# Fitting a helical minibinder to a basic surface of FGF18

A surface crowded with arginine and lysine poses an awkward chemical problem. These side chains are flexible and well hydrated, and each carries its positive charge on a hydrocarbon stalk, so a partner has to offer something better than water does. The site here was such a surface on bovine fibroblast growth factor 18 (FGF18).

Target sequence: EENVDFRIHVENQTRARDDVSRKQLRLYQLYSRTSGKHIQVLGRRISARGEDGDKYAQLLVETDTFGSQVRIKGKETEFYLCMNRKGKLVGKPDGTSKECVFIEKVLENNYTALMSAKYSGWYVGFTKKGRPRKGPKTRENQQDVHFMKRYPKGQAELQKPFKYTTVTKRSRRIRPTHPG

The binder was an 88-residue miniprotein that met the target with two helices.

Starting sequence: NLQQLIQMMIQMIKDFFKDQVERRQERQRRRQKIQQARQSGSGLSASDEQEREEEEESIENELEDFYDDLEEIQKEMAQAYKKMLAAQ

Backbone model:
């Protein structure tokens, strides 16, 4: 098994209690098909008005290696994209709640949809003006909930040396190769 | 941190009023588009009318969303205060 070519760079936030689990961390933008702009995590406020390269549109996305579940954190604000019980998109500094977990679905047109893991059937979506839609008013086949992943210029180089490994002891730098 | 939560609340209030200004400007531009269409005789498309109706419906929801956001921050402040007291 070849395994992990990326290093873990996240300090103080080890999820290694699942000592056999393996997660991927990727940095990209999410382009909204309806607004023509990118999702921004501005703090508590979520919008889809980010131009390409906007610092608030740079998203750190943690993905489960065996599933399609993701947590999405704004790189600049460090707030997580979450959906509350009323279906409102809100940024929260603590992303451990299931409200901050989404199921990533790759659609037949190669766009991505994000369904709430806690509130099944509710999707992340935005209007043409970039305002968030309430989850109960969303459906998978609406253009409002379709996104395209876009890497910012130069971001592929940053992801190359970034490694994820299973952590069995605490360390600020972890360099094990995860055998396949 | 209570101070960070207070700043978040201030920013939320600023964002709400900024959004209200944007919505007012959008309504003004839409009125001008409607007036120009009537003068030219072209009429409004069904898509333009649907967009107008959706914006008017969403205005009623904005105040509710603002109060929900305010309540959420107030709950977080109360929790942070309880944690601060328990750590003493």
């Amino acid at each position: 098994e070849e395994n992990v070519d990326f290093r873990i760079h996240v300090e103080n936030q080890t999820r290694a209690r699942d000592d056999v689990s393996r997660k991927q961390l990727r940095l990209y933008q999410l382009y909204s098909r309806t607004s023509g702009k990118h999702i921004q995590v501005l703090g508590r406020r979520i919008s889809a008005r980010g131009e390409d390269g906007d610092k608030y549109a740079q998203l750190l996305v943690e993905t489960d290696t065996f599933g399609s579940q993701v947590r999405i954190k704004g790189k600049e604000t460090e707030f997580y994209l979450c959906m509350n019980r009323k279906g409102k998109l809100v940024g929260k500094p603590d992303g451990t709640s299931k409200e901050c977990v989404f199921i990533e679905k790759v659609l037949e047109n190669n766009y991505t949809a994000l369904m709430s893991a806690k509130y099944s059937g509710w999707y992340v979506g935005f209007t043409k003006k970039g305002r968030p839609r309430k989850g109960p008013k969303t459906r998978e086949n609406q253009q409002d909930v379709h996104f395209m992943k876009r890497y910012p210029k130069g971001q592929a180089e940053l992801q190359k040396p970034f490694k994820y490994t299973t952590v069995t002891k605490r360390s600020r730098r972890i360099r094990p190769t995860h055998p396949g | 941190n209570l101070q960070q939560l207070i700043q978040m609340m201030i920013q939320m209030i600023k964002d709400f009023f900024k959004d209200q200004v944007e919505r007012r400007q959008e309504r003004q531009r839409r009125r001008q588009k409607i007036q120009q269409a009537r003068q030219s005789g072209s009429g409004l498309s069904a898509s333009d009318e649907q967009e107008r109706e959706e914006e008017e419906e969403s205005i009623e929801n904005e105040l509710e969303d603002f109060y929900d956001d305010l309540e959420e921050i107030q709950k977080e402040m109360a929790q942070a205060y309880k944690k601060m007291l328990a750590a003493q």

All structures and binding effects were computed rather than measured, and only experiments could confirm them. Each variant was compared with its parent sequence, the best design up to that point.

## Helix 1 against the target's Arg44 and Arg131

With M8E and R23F, both in helix 1, the complex seemed far more tightly bound in the prediction. The binder's Met8 had rested against the target's Arg44 and Phe79, whereas Glu8 formed a salt bridge with Arg44. The binder's Arg23 had lain against the target's Arg131, bringing like charges together, and Phe23 kept the packing without the charge.

Elsewhere, the binder's Asp19 moved its salt bridge from Arg131 to the target's Arg45, while its Glu54 gained a hydrogen bond to the target's Lys128 backbone and its Asn61 settled against Lys134. Added attraction and relieved repulsion were both plausible causes, but their shares could not be separated. Both mutations were carried forward.

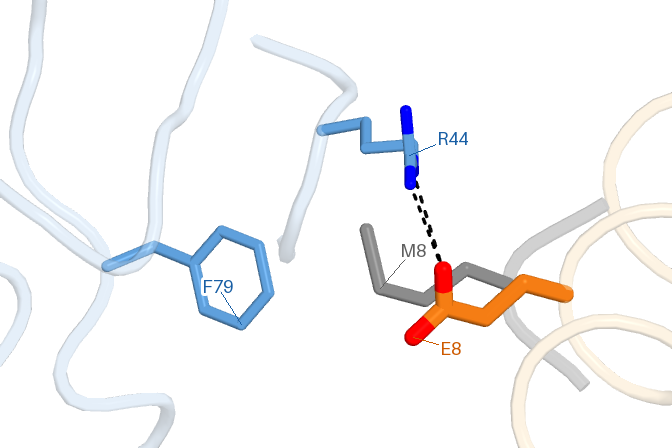
M8E beside the target's Arg44 and Phe79, with the old side chain in gray, the new one in orange and target residues in blue. Throughout, dashed lines are the polar contacts of just the one model drawn; the text follows the consensus of the predictions, so the two can differ.

## Along the target's loop from Thr127 to Arg133

Computationally, the binder carrying E54T in helix 2 bound comparably to the parent sequence. Glu54 had leaned on the target's Thr127 and hydrogen-bonded to the Lys128 backbone, whereas the shorter threonine only grazed Thr127 and Arg133. The binder's Glu22 and Phe23 lost their hold on the target's Arg131, but its Glu8 and Glu51 gained packing, and its Arg29 no longer sat near the target's Lys129. These changes may have cancelled out, and Glu54 stayed.

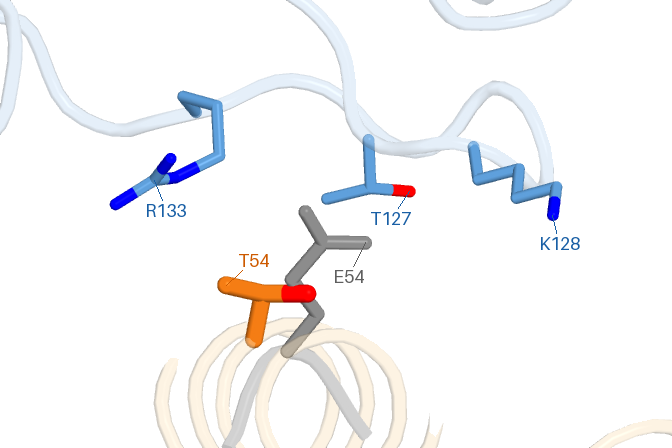
E54T with the target's Thr127, Lys128 and Arg133.

After R29E and R30M in helix 1 and E55L in helix 2, the binder was predicted to bind more tightly. Arg29 had stood close to the like charge of the target's Lys129, while Glu29 made no lasting contact. Position 30 engaged the target neither before nor after, and Leu55 merely brushed the target's Arg131, where Glu55 had had no stable partner. Relief of repulsion was a reasonable explanation, although no mutation was tested alone. All three entered the parent sequence.

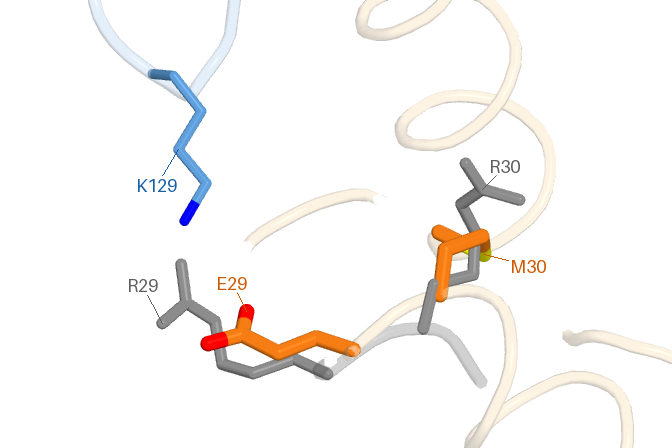
R29E and R30M with the target's Lys129.

## Facing the target's Arg49 and Arg45

The E22Q variant, altered in helix 1, was modelled as a looser binder than the parent sequence. Glu22 had formed salt bridges with the target's Arg49 and Arg131, and glutamine hardly touched either. The binder's Asp15 also lost its packing against the target's Arg45, and new contacts from Ser47 and Glu51 to the target's Lys128 and Lys129 did not compensate. Since glutamine is nearly the size of glutamate, the charge was probably what mattered. Glu22 was retained.

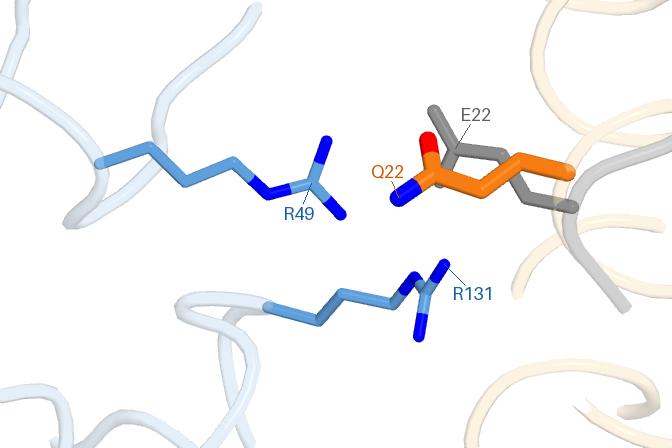
E22Q with the target's Arg49 and Arg131.

The predicted binding outcome for E62W in helix 2, set against the parent sequence, was a loss. Glu62 had paired with the target's Arg45, but tryptophan found no steady partner, and the binder shifted on the target. Its Glu54 left the target's Thr127 and Lys128 for Arg133, and its Asn61 came away from Lys134, while its Glu57 reached Lys137 and its Glu8 packed against Arg44. The bulky indole may have been hard to accommodate in the original arrangement. The mutation was dropped.

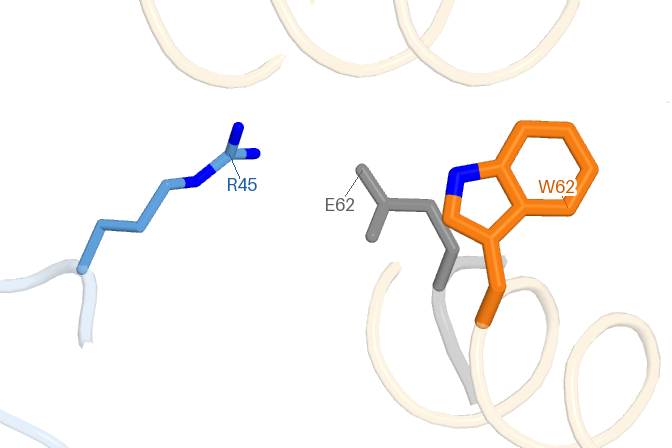
E62W with the target's Arg45.

With E62S at the same position, the modelled complex seemed more tightly bound. Serine also gave up the salt bridge to the target's Arg45 and made no stable contact of its own, so losing that bridge could hardly explain the tryptophan result alone. A small neutral residue perhaps eased crowding among the binder's acids near Arg45, but the contacts did not establish a cause. Ser62 joined the parent sequence.

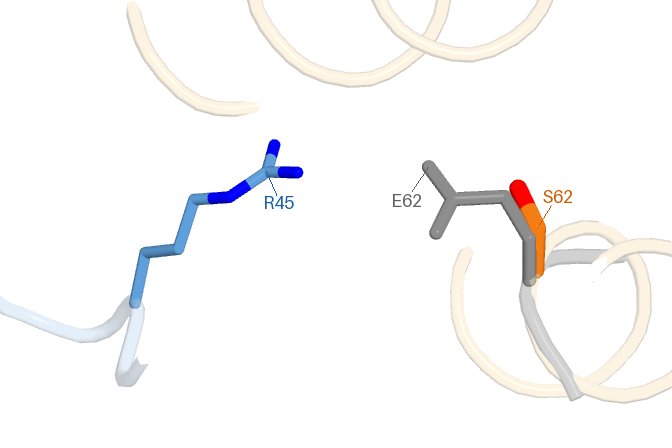
E62S with the target's Arg45.

## Helix 2 at the margin of the interface

In the calculations, the binder carrying E49Q, E60Q and E64S bound about as well as the parent sequence. The binder's Glu49 and Glu60 had made no persistent target contact, and its Glu64 had only skimmed the target's Lys86. None of the replacements engaged the target. Negative charge without a firm partner thus appeared dispensable here, and the parent sequence was left unchanged.

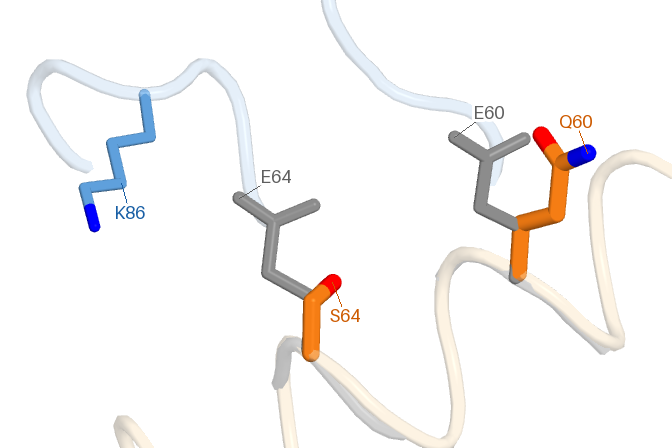
E64S and E60Q with the target's Lys86.

## Binder position 8 and the target's Arg44

After E8A, the binder was expected to bind slightly more loosely. The salt bridge from Glu8 to the target's Arg44 gave way to a glancing touch, and the binder's Ile73 and Glu76 also lost their contacts with that arginine. A methyl group was presumably too short and nonpolar to hold a guanidinium group. Alanine was not adopted.

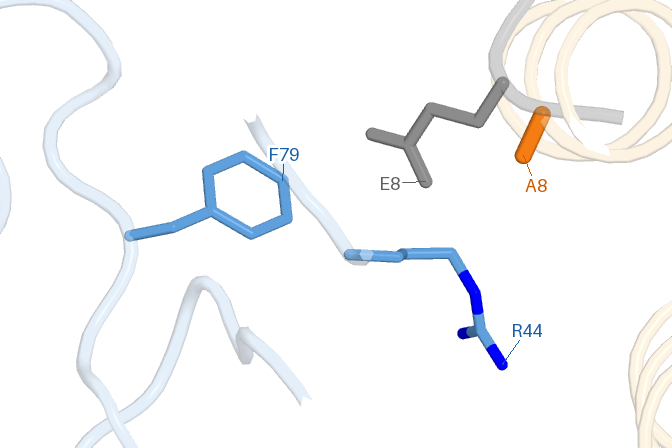
E8A with the target's Arg44 and Phe79.

The E8Q variant was predicted to be on par with the parent sequence. In place of the salt bridge, Gln8 hydrogen-bonded to the target's Arg44 and lay against it. The binder's Ile73 and Glu76 lost the same contacts as with alanine, which suggested that the difference lay at position 8 itself, where a neutral polar partner could suffice. Glu8 remained.

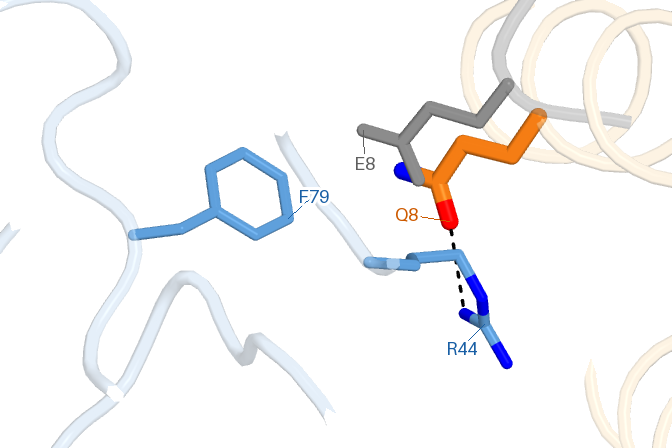
E8Q with the target's Arg44 and Phe79.

## From the target's Arg131 to Lys137

Relative to the parent sequence, the computed outcome for F23Y in helix 1 with L55W in helix 2 was a slight loss. Tyr23 rested on the target's Arg131 as phenylalanine had, and neither leucine nor tryptophan at position 55 held a steady contact. The binder's Glu8, Ser47 and Glu51 even gained interactions, so the contacts did not explain the decline. Neither mutation could be blamed individually, and neither was kept.

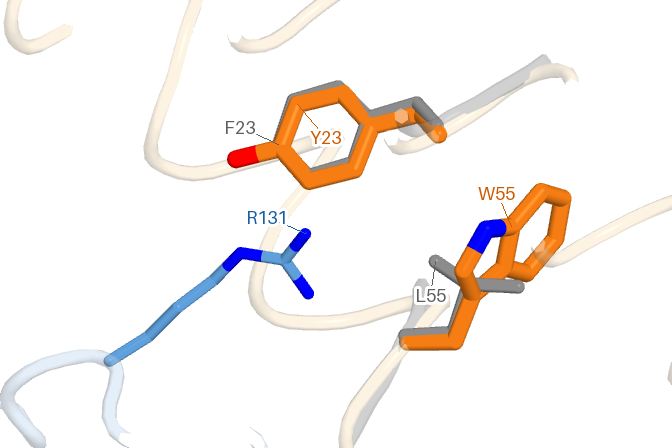
F23Y and L55W with the target's Arg131.

With N61E in helix 2, the predicted complex seemed just as tightly bound. Asn61 had packed against the target's Lys134, whereas Glu61 formed a salt bridge with Lys137 in a target helix. The binder's Glu54 gained a bridge to the target's Arg133 and its Glu8 gained packing, but contacts with the target's Thr127, Lys128 and Lys129 were lost. This looked like an even trade, and Asn61 stayed.

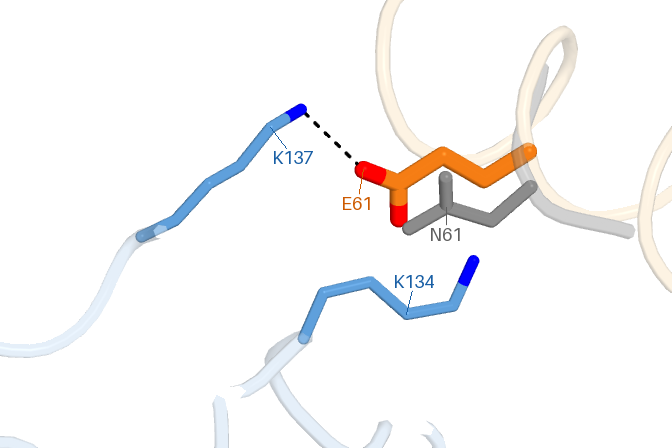
N61E with the target's Lys134 and Lys137.

## Along helix 2

Computationally, the binder carrying Y67P bound more favorably than the parent sequence. Neither Tyr67 nor Pro67 made lasting contact with the target, and the only addition was packing between the binder's Glu8 and the target's Arg44. Proline lacks a backbone amide hydrogen and usually bends or destabilizes a helix, so it might have adjusted how helix 2 sat, but the contacts left the cause unclear. Pro67 was carried forward.

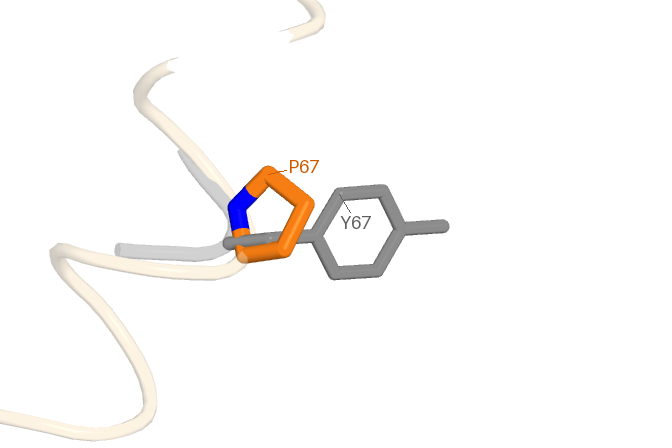
Y67P, with no target residue near enough to be drawn.

After I73L, the binder was predicted to bind as before. Ile73 had packed against the target's Arg44, which the differently branched leucine scarcely reached. That packing therefore seemed to contribute little, and the parent sequence kept isoleucine.

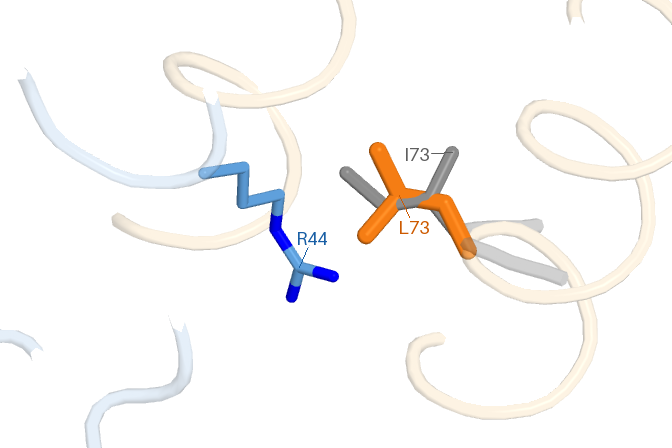
I73L with the target's Arg44.

The E57D variant came out level with the parent sequence in computed binding. The shorter Asp57 preserved the salt bridge to the target's Arg133 and added one to Lys137. The binder's Glu53 and Asp65 also gained bridges, to the target's Arg133 and Lys86, while its Glu8 lost packing against Arg44. Extra ion pairs may have barely repaid the cost of shedding water. Glu57 was retained.

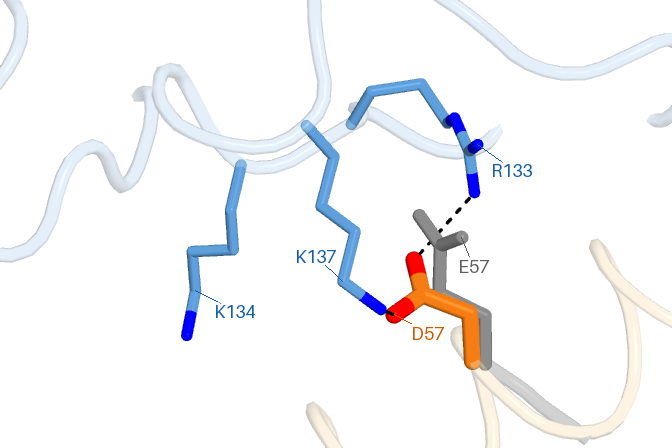
E57D with the target's Arg133, Lys134 and Lys137.

## The acids of helix 1 and the C-terminal part of helix 2

The predicted outcome for D19E with K83Y, compared with the parent sequence, was a wash. In helix 1, Asp19 had paired with the target's Arg45, and the longer Glu19 paired with Arg131 instead, apparently a fair exchange. Position 83 in helix 2 had no stable target contact as either lysine or tyrosine. Neither mutation was taken up.

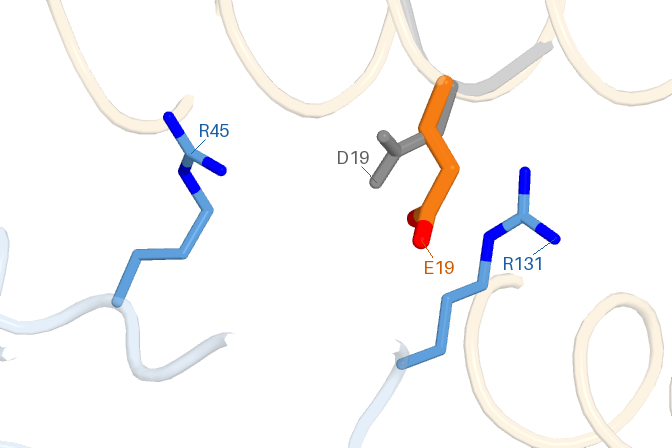
D19E with the target's Arg45 and Arg131.

With E8D and Q74M, the modelled complex seemed as tightly bound as before. Asp8 kept both the packing and the salt bridge that Glu8 had made with the target's Arg44, suggesting some tolerance for a shorter acid. In helix 2, neither Gln74 nor Met74 engaged the target. The parent sequence stood.

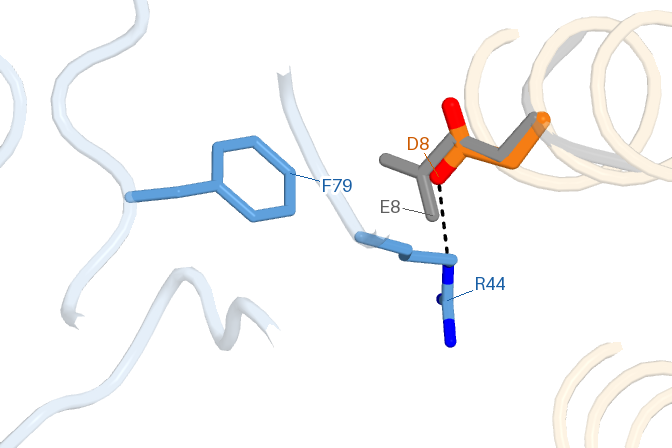
E8D with the target's Arg44 and Phe79.

## The whole interface

The best design carried M8E, R23F, R29E, R30M, E55L, E62S and Y67P, and its predicted binding was far better than that of the starting design.

Final sequence: NLQQLIQEMIQMIKDFFKDQVEFRQERQEMRQKIQQARQSGSGLSASDEQEREELEESIENSLEDFPDDLEEIQKEMAQAYKKMLAAQ

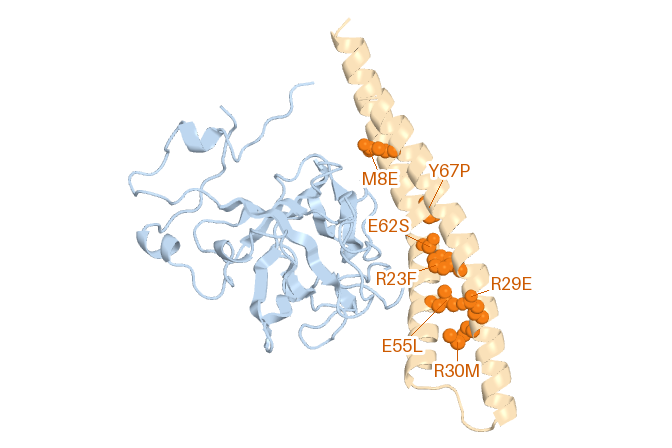
The whole final complex, with the target in pale blue, the binder in pale orange and side chains that differ from the start as orange spheres.

The predictions favored an acidic binder face whose charges had specific partners. On helix 1, Glu8 met the target's Arg44, Asp15 and Asp19 met Arg45, Glu22 met Arg49 and Arg131, and Glu26 met Arg131 while resting on Lys129. Glu22 gave the clearest evidence that charge mattered, whereas position 8 accepted glutamate, aspartate or glutamine and did slightly worse with alanine. At position 23, the favored designs laid an uncharged phenyl ring against the target's Arg131.

On helix 2, Glu51, Glu57, Asp65, Asp68, Asp69 and Glu76 paired with the target's Lys129, Arg133, Lys134, Lys86, Lys88 and Arg44, respectively, although of these only position 57 was varied. The binder's Ser47, Glu54, Asn61 and Ile73 added hydrogen bonds or packing, and positions 54, 61 and 73 tolerated the replacements tried. Ser62 and Pro67 were favored without steady target contacts, which made them uncertain guides for other scaffolds.

The predictions argued against neutralizing Glu22, against a bulky residue at position 62 and, on the evidence of combined mutations, against arginines facing the target's Arg131 and Lys129. They favored keeping the well-placed acids and clearing away like charges, while further salt bridges did not reliably improve predicted binding.